Biochemist: How does a nanobody grip a patch of small alanines, leucine and exposed backbone, bordered by histidine and arginine? It has to cover nonpolar surface while giving partners to the polar groups it takes away from water. That is the problem posed by this DRBM domain-containing protein from Colletotrichum.

The target sequence is: MSASSYNSQAGTWQERLKDACREANIHPPVFQIVSDRRGGRTAWSSRVTVHGRTLSARFWYDGKNINNAKEDAAEMALNYLTGSNPSWSGSYKST

The starting nanobody is: QVQLQESGGGLVQAGGSLRLSCAKSGRFSLKLVIGWFRQAPGKEREFVAAIEWDSGSTNYADSVKGRFTILRDKGMNTAYLQMNSLEPEDTAVYYCAAGIFLDSDQSEYSFWGQGTQVTVSS

Folding the sequences together gives this model.
């Protein structure tokens, strides 16, 4: 396996979220990468927008692990959209 | 994908009752909401009622509160719209719809049935 961030066998949160959106006949998820610099180090996180709702990753990651930020955000989105973890913020329709 | 088929429409006298059914089939991995909408001749399609499949939480249009009840039977894979105290103004084609959020906005619903006619005579 050449890349740890890729899993064509549908094991990743990003792929599961994309497939769920296709199944539900809604637009594919849109990811935003965000950063925060403190003390000469940069930390990275992600947001994902699905059907007008924006969900945030739980954690901040170093630059080597930006795909983990997207995986984190995708997990949060899927849990929200399936009802598995309704407790985090950012669940309101943005319109 | 979810597929929907409505039944139970017909002609009924004012003050009467009618129950519509919406049979669903197929798989859906996200939260499921079933909604009812209606469209009278020459008017825009309007929201009637919706139910979250798992929780049973509901939302109703003001014009039908107290007269209509949305229900679902998970074992029969069917949602129902019980319509009581029907008025001529309730005459419309009634549509079953499916989406992921409990919402009155029809743009939130991605799957639609074919519609069933309800006619309320005076």

Structural biologist: All the structures and binding outcomes here are computed, not measured. Numbering runs sequentially along each chain, with no antibody scheme. The binder's CDR1 loop lies against target helix residues A20, E23, A24 and L81, while its CDR3 loop reaches target N25, H51 and R53.

Biochemist: Start with K31R and S110T. Binder K31 shares a backbone hydrogen bond with target L81 and rests against L81, T82 and G83. Binder S110 bonds to the backbone of target A24 and N25. Is the pair predicted to be affinity-enhancing, affinity-reducing or neutral?

Structural biologist: Affinity-enhancing in the prediction, so this becomes the parent sequence, on which further substitutions are made. R31 keeps the L81 bond and adds one to the backbone of target Y80. T110 still bonds to A24 and N25, though binder E108 loses a hydrogen bond to target H51. Arginine's extra bond may help, but the two substitutions cannot be credited separately.

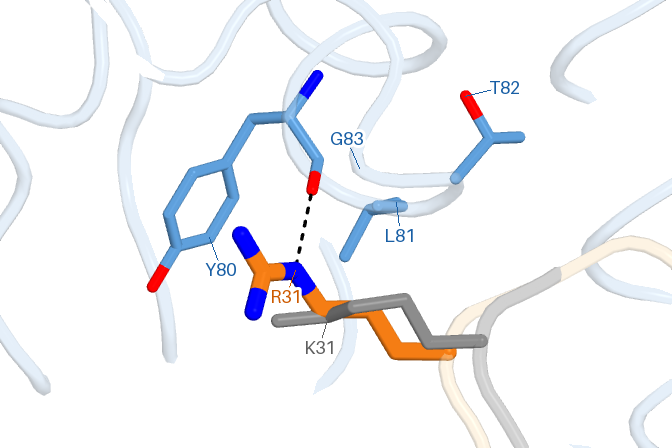
K31R beside target Y80, L81, T82 and G83, with the old side chain gray, the new one orange and target residues blue. Throughout, dashed lines are the polar contacts of just the one model drawn; a bond that most other predictions lack is treated as absent in the text.

Biochemist: Binder R27 only grazes target E23, and binder F28 lies against target A24. Is predicted binding improved by R27S with F28M?

Structural biologist: It appears so, and both are carried forward. S27 remains peripheral, while M28 contacts both E23 and A24. Flexible methionine may follow the helix surface better than a rigid ring, although removing the arginine could also contribute.

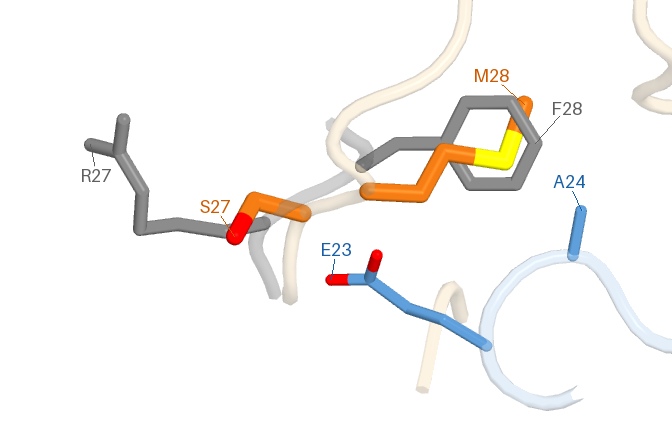
F28M and R27S near target E23 and A24.

Biochemist: Binder L30 touches target A20 and L81, while binder E108 makes a backbone hydrogen bond to target H51 and a salt bridge with R53. Assuming a design with L30R and E108D were built, would it be expected to beat the parent sequence?

Structural biologist: Probably not; it would fall far short. No reliable binding pose emerges. Putting a charge between two nonpolar residues is a plausible cost, and the shorter aspartate may also matter.

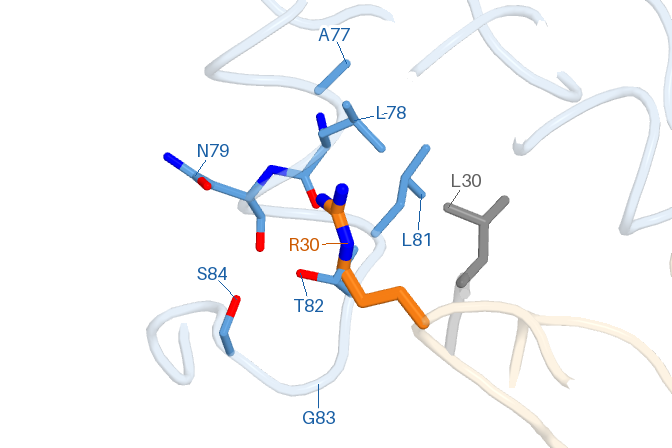
L30R laid onto the earlier design's pose, near target L78, L81 and T82.

Biochemist: Binder T110 hydrogen-bonds to target A24 and N25 and nestles against N25 and I26. Is the T110H design predicted to be a stronger binder?

Structural biologist: No, it is modelled as much weaker. H110 keeps the backbone bond to N25, touches I26 and bonds to target H51, but loses the A24 bond. Binder E108 changes its bonding to H51, and both it and binder D103 lose salt bridges with target R53. The ring probably cannot sit where a small hydroxyl meets the target backbone, and so disturbs the loop.

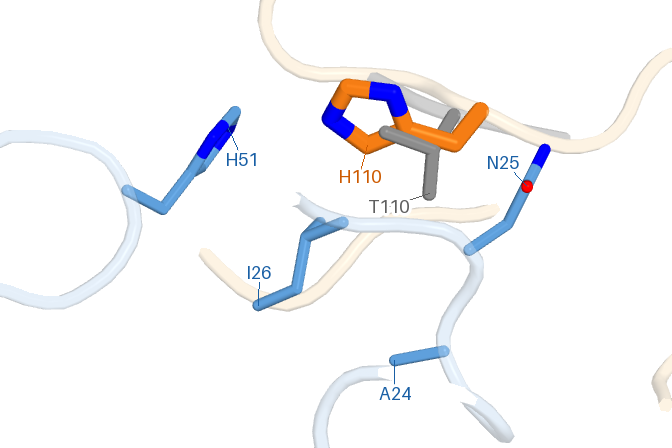
T110H among target A24, N25, I26 and H51.

Biochemist: Binder R31 bonds to the backbone of target Y80 and L81, and binder F101 contacts target H51, R53, Y80 and L81. How would you classify the predicted effect of R31Y with F101W?

Structural biologist: Strongly affinity-reducing, as computed. The pose shifts, neither new ring holds a steady contact, and both salt bridges to R53 disappear. Either ring could be too bulky for its place.

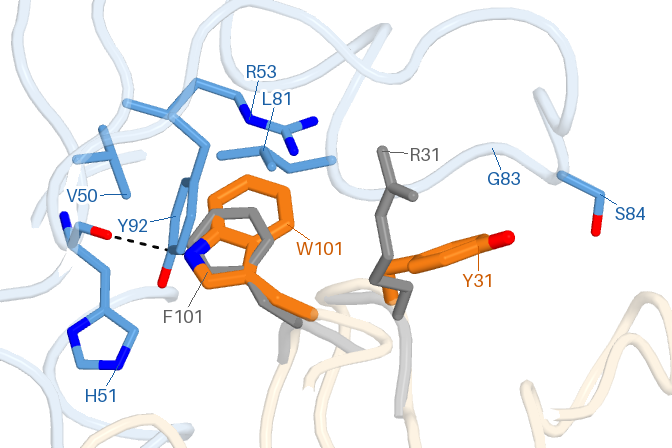
F101W and R31Y with target V50, H51, R53 and L81.

Biochemist: Binder S29 hydrogen-bonds to target E23 through both backbone and side chain. Does S29V improve modelled binding?

Structural biologist: It appears so, and V29 joins the parent sequence. The backbone bond survives, and valine now rests against target A20. An exposed hydroxyl bond competes with water, so trading it for nonpolar contact with alanine may be a net gain.

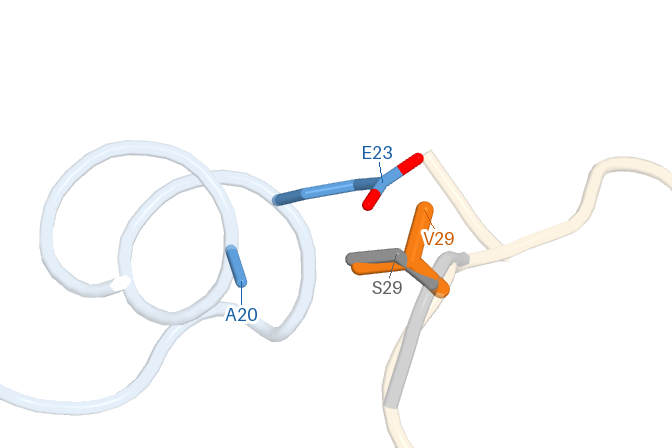
S29V beside target A20 and E23.

Biochemist: Take L30Y with T110V. The binder's leucine touches target A20 and L81, and its threonine bonds to target A24 and N25. If built, would this design be expected to bind better than the parent sequence?

Structural biologist: Probably not; it would trail by a wide margin, and it has no dependable pose. Tyrosine may crowd the leucine's space, while valine keeps threonine's shape without its hydroxyl. Either could be responsible.

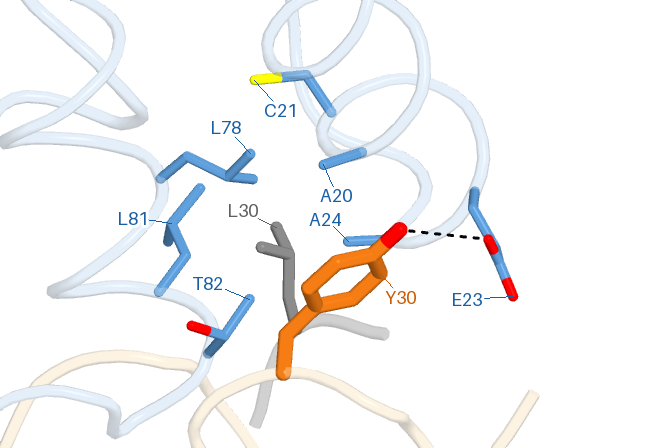
L30Y near target A20, A24, L78 and L81.

Biochemist: Binder M28 lies along target E23 and A24. Does M28H give a stronger binder in the prediction?

Structural biologist: No, predicted binding is far weaker. H28 only brushes E23. Binder V29 loses contact with target A20 and binder T110 with target I26, although binder Q1 picks up target R22 and E23. A polar ring seems a poor replacement for methionine's pliable, nonpolar chain.

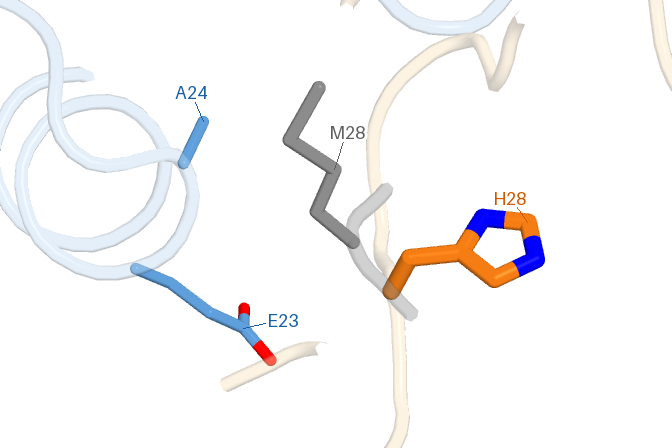
M28H beside target E23 and A24.

Biochemist: Binder Y109 has no consistent target contact, whereas binder F111 covers target A24 and N25. Is Y109N with F111I predicted to enhance affinity, reduce it or leave it alone?

Structural biologist: It is predicted to reduce it greatly, and the binder cannot be placed with confidence. Isoleucine may not replace phenylalanine's flat face, or the tyrosine may support the loop without touching the target.

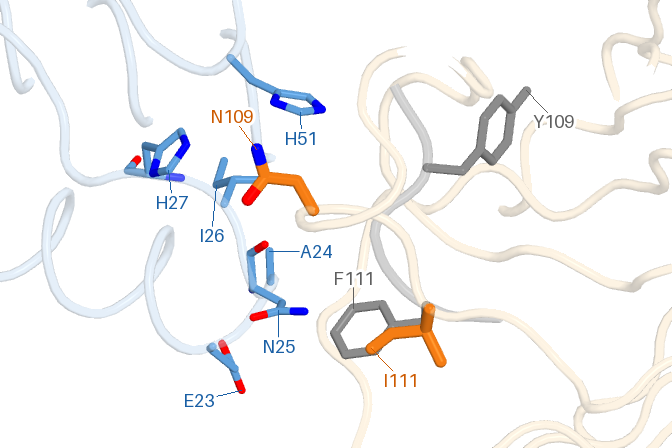
F111I and Y109N laid onto the earlier design's pose, near target A24, N25, I26 and H51.

Biochemist: M28F restores the binder's original residue where methionine now contacts target E23 and A24. Is the binder improved by it?

Structural biologist: It appears not; predicted binding worsens. F28 touches the same two residues, so the contacts do not explain the difference. Flexibility remains a possible reason, and this single substitution does show that methionine is preferred in the present background.

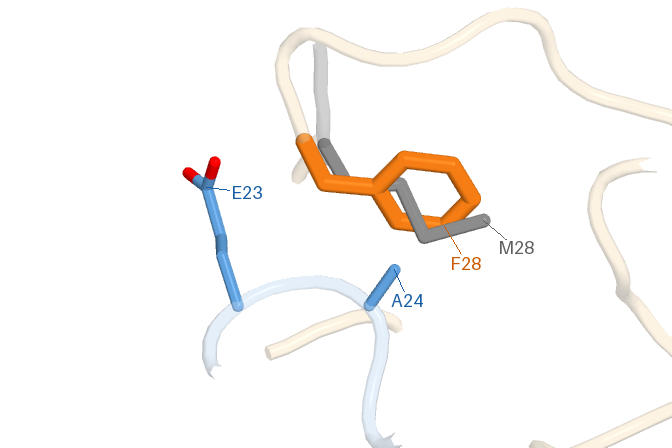
M28F against target E23 and A24.

Biochemist: Suppose R31Y and E108R were built together, replacing the binder arginine that bonds to target Y80 and L81 and the glutamate that pairs with target R53. Would that be expected to beat the parent sequence?

Structural biologist: Probably not; it would fall a long way short, with no trustworthy pose. Tyrosine may fit poorly at the helix end, and R108 could repel target R53, but their effects cannot be separated.

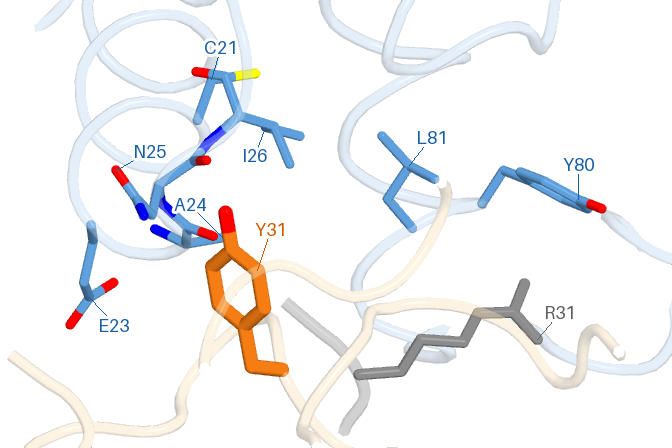
R31Y laid onto the earlier design's pose, with target A24, N25, Y80 and L81.

Biochemist: Now pair L30M with R31Y. Binder L30 spans target A20 and L81, next to binder R31 on the target's Y80 and L81 backbone. Is this modelled as a stronger binder?

Structural biologist: No, as a much weaker one, and its placement is uncertain. Methionine is usually a mild replacement for leucine, and every design so far containing R31Y fares badly. That casts suspicion on the tyrosine without isolating it.

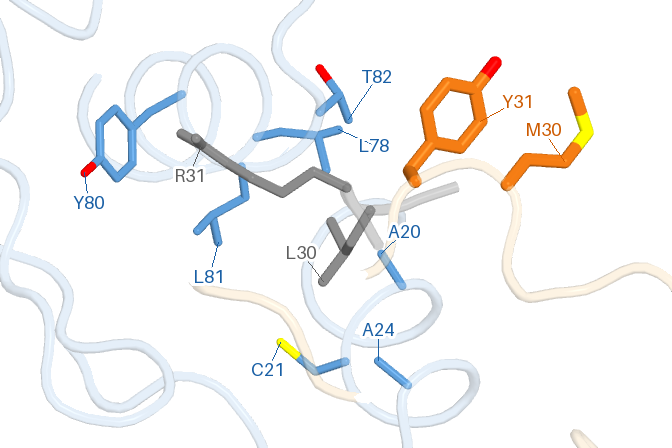
L30M and R31Y laid onto the earlier design's pose, near target A20, Y80 and L81.

Biochemist: Classify the predicted effect of R31A with F111H. The binder's arginine holds the backbone of target Y80 and L81, and its phenylalanine lies over target A24 and N25.

Structural biologist: Sharply affinity-reducing in the prediction, with no convincing pose. Alanine cannot make arginine's side-chain bond, and histidine offers a smaller, more polar face than phenylalanine. Both loops may lose their hold.

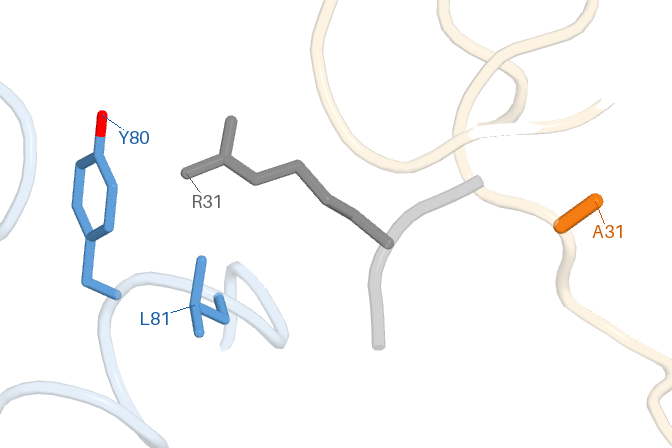
R31A laid onto the earlier design's pose, beside target Y80 and L81.

Biochemist: What about R31W alone, at that same contact with target Y80 and L81? Does it improve predicted binding?

Structural biologist: It appears not; computed binding worsens greatly, and no pose is reliable. Here position 31 alone is responsible. The end of this target helix probably suits a slender, positive side chain that can approach backbone carbonyls better than it suits a broad ring.

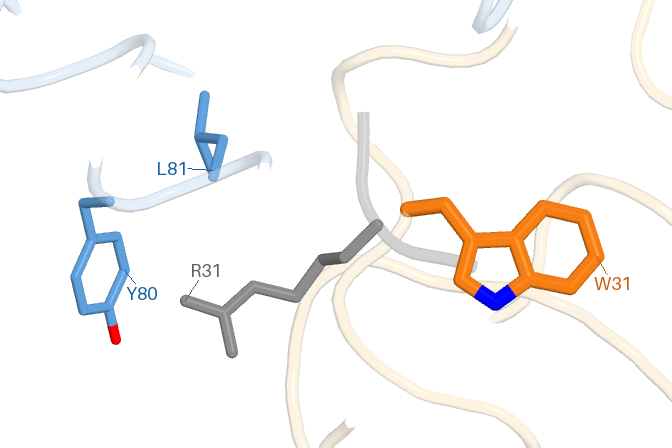
R31W beside target Y80 and L81.

Biochemist: Consider R31K with E108Y, again changing the binder's partners for the target Y80 backbone and for target R53. If built, would it be expected to outdo the parent sequence?

Structural biologist: Probably not; they would be about even, so the parent sequence stays. K31 lacks the Y80 bond but keeps the backbone bond to target L81 and touches T82 and G83. Y108 gives up the salt bridge, keeps its backbone bond to target H51 and leans against that residue. Lysine seems workable, though the two substitutions could offset each other.

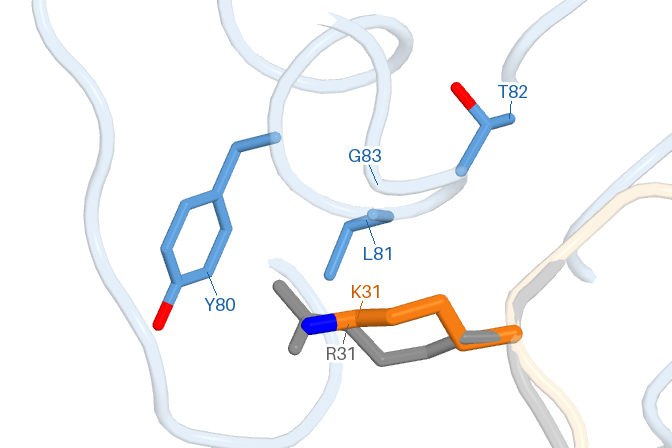
R31K with target Y80, L81, T82 and G83.

Biochemist: Binder E108 bonds to target H51 and pairs with target R53. Does E108H alone make a stronger binder in the prediction?

Structural biologist: No, it is predicted to bind about as well, and it is not adopted. H108 makes only glancing contact with H51, and binder D103 loses its R53 salt bridge too. Those charge pairs apparently add little, perhaps because water solvates the separate charges well. Their loss is therefore unlikely to explain the T110H result by itself.

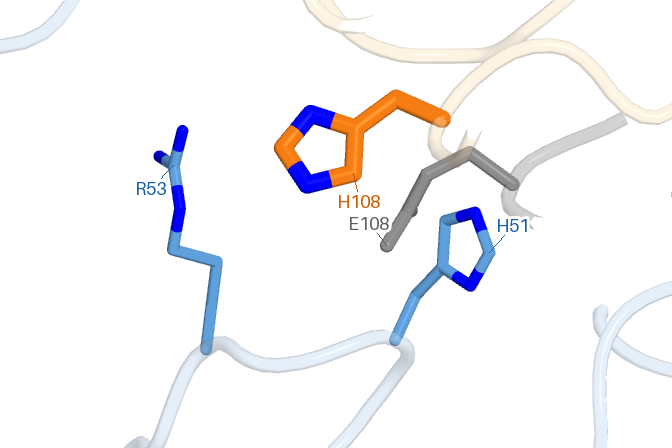
E108H near target H51 and R53.

Biochemist: Binder M28 contacts target E23 and A24, and binder L30 contacts target A20 and L81. In which class does the prediction put M28H with L30T?

Structural biologist: Affinity-reducing, as modelled. H28 hardly reaches E23, and T30 keeps L81 but loses A20. Binder I100 leaves target H51, binder E108 changes its bonding to H51, and the D103 salt bridge goes, while binder R31 gains target T82. Thinner nonpolar coverage may be the cause. The drop is smaller than for M28H alone, which the contacts do not explain.

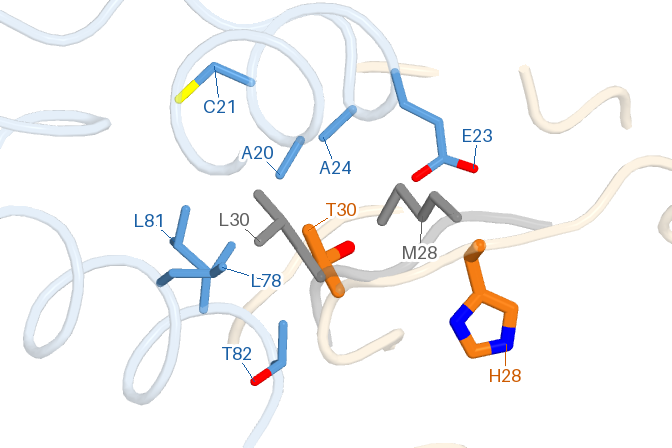
L30T and M28H near target A20, E23, A24 and L81.

Biochemist: Binder I100 rests against target H51, and binder F111 against target A24 and N25. Is the binder improved by I100T with F111L?

Structural biologist: It appears not; predicted binding is far worse, and no clear pose is found. Both substitutions shrink the nonpolar surface of CDR3. Each design replacing F111 does badly, which suggests the ring matters, but each also carries another substitution.

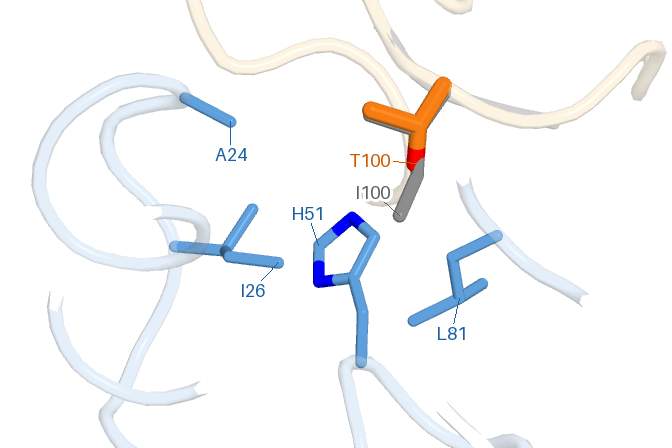
I100T laid onto the earlier design's pose, near target A24, I26, H51 and L81.

Biochemist: L30G replaces the binder leucine that touches target A20 and L81. Assuming it were built, would it be expected to beat the parent sequence?

Structural biologist: Probably not; it would fall far behind, without a credible pose. Glycine removes the side chain that spans the two target residues and makes the loop more flexible, and both effects are likely to be costly.

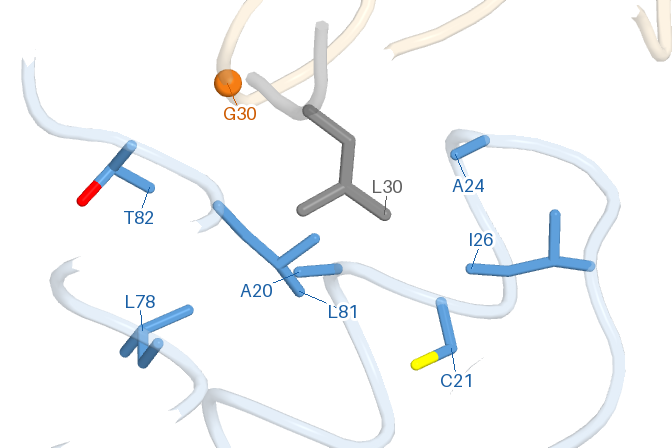
L30G among target A20, A24, L78 and L81.

Biochemist: Which design comes out best overall?

Structural biologist: The one carrying R27S, F28M, S29V, K31R and S110T. It is predicted to bind far better than the starting nanobody, and its interface is modelled with confidence.

Its sequence is: QVQLQESGGGLVQAGGSLRLSCAKSGSMVLRLVIGWFRQAPGKEREFVAAIEWDSGSTNYADSVKGRFTILRDKGMNTAYLQMNSLEPEDTAVYYCAAGIFLDSDQSEYTFWGQGTQVTVSS

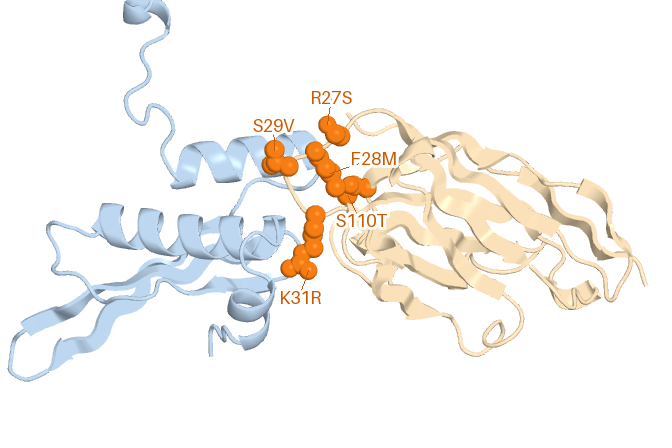
The whole final complex, with the target pale blue, the binder pale orange and side chains that differ from the start as orange spheres.

Biochemist: So what does this target want from a binder?

Structural biologist: The predictions favor a nonpolar stretch of CDR1 over target A20, A24 and L81, with flexible methionine at binder position 28, valine at 29 and leucine at 30. At 31 they favor a long, positive side chain beside the target's Y80 and L81 backbone, with arginine retained and lysine apparently workable.

In CDR3 they favor a small hydroxyl-bearing residue at 110, bonded to the backbone of target A24. Binder I100 and F101 against target H51, and binder F111 over target A24 and N25, look worth keeping, although that evidence comes from paired substitutions. Binder position 108 is more tolerant, and the salt bridges to target R53 seem dispensable.

The clearest things to avoid in the binder are histidine or phenylalanine at 28, glycine at 30, a large aromatic ring at 31 and histidine at 110. Overall, the predictions favor close nonpolar contact and hydrogen bonds to the target's backbone over charge pairing.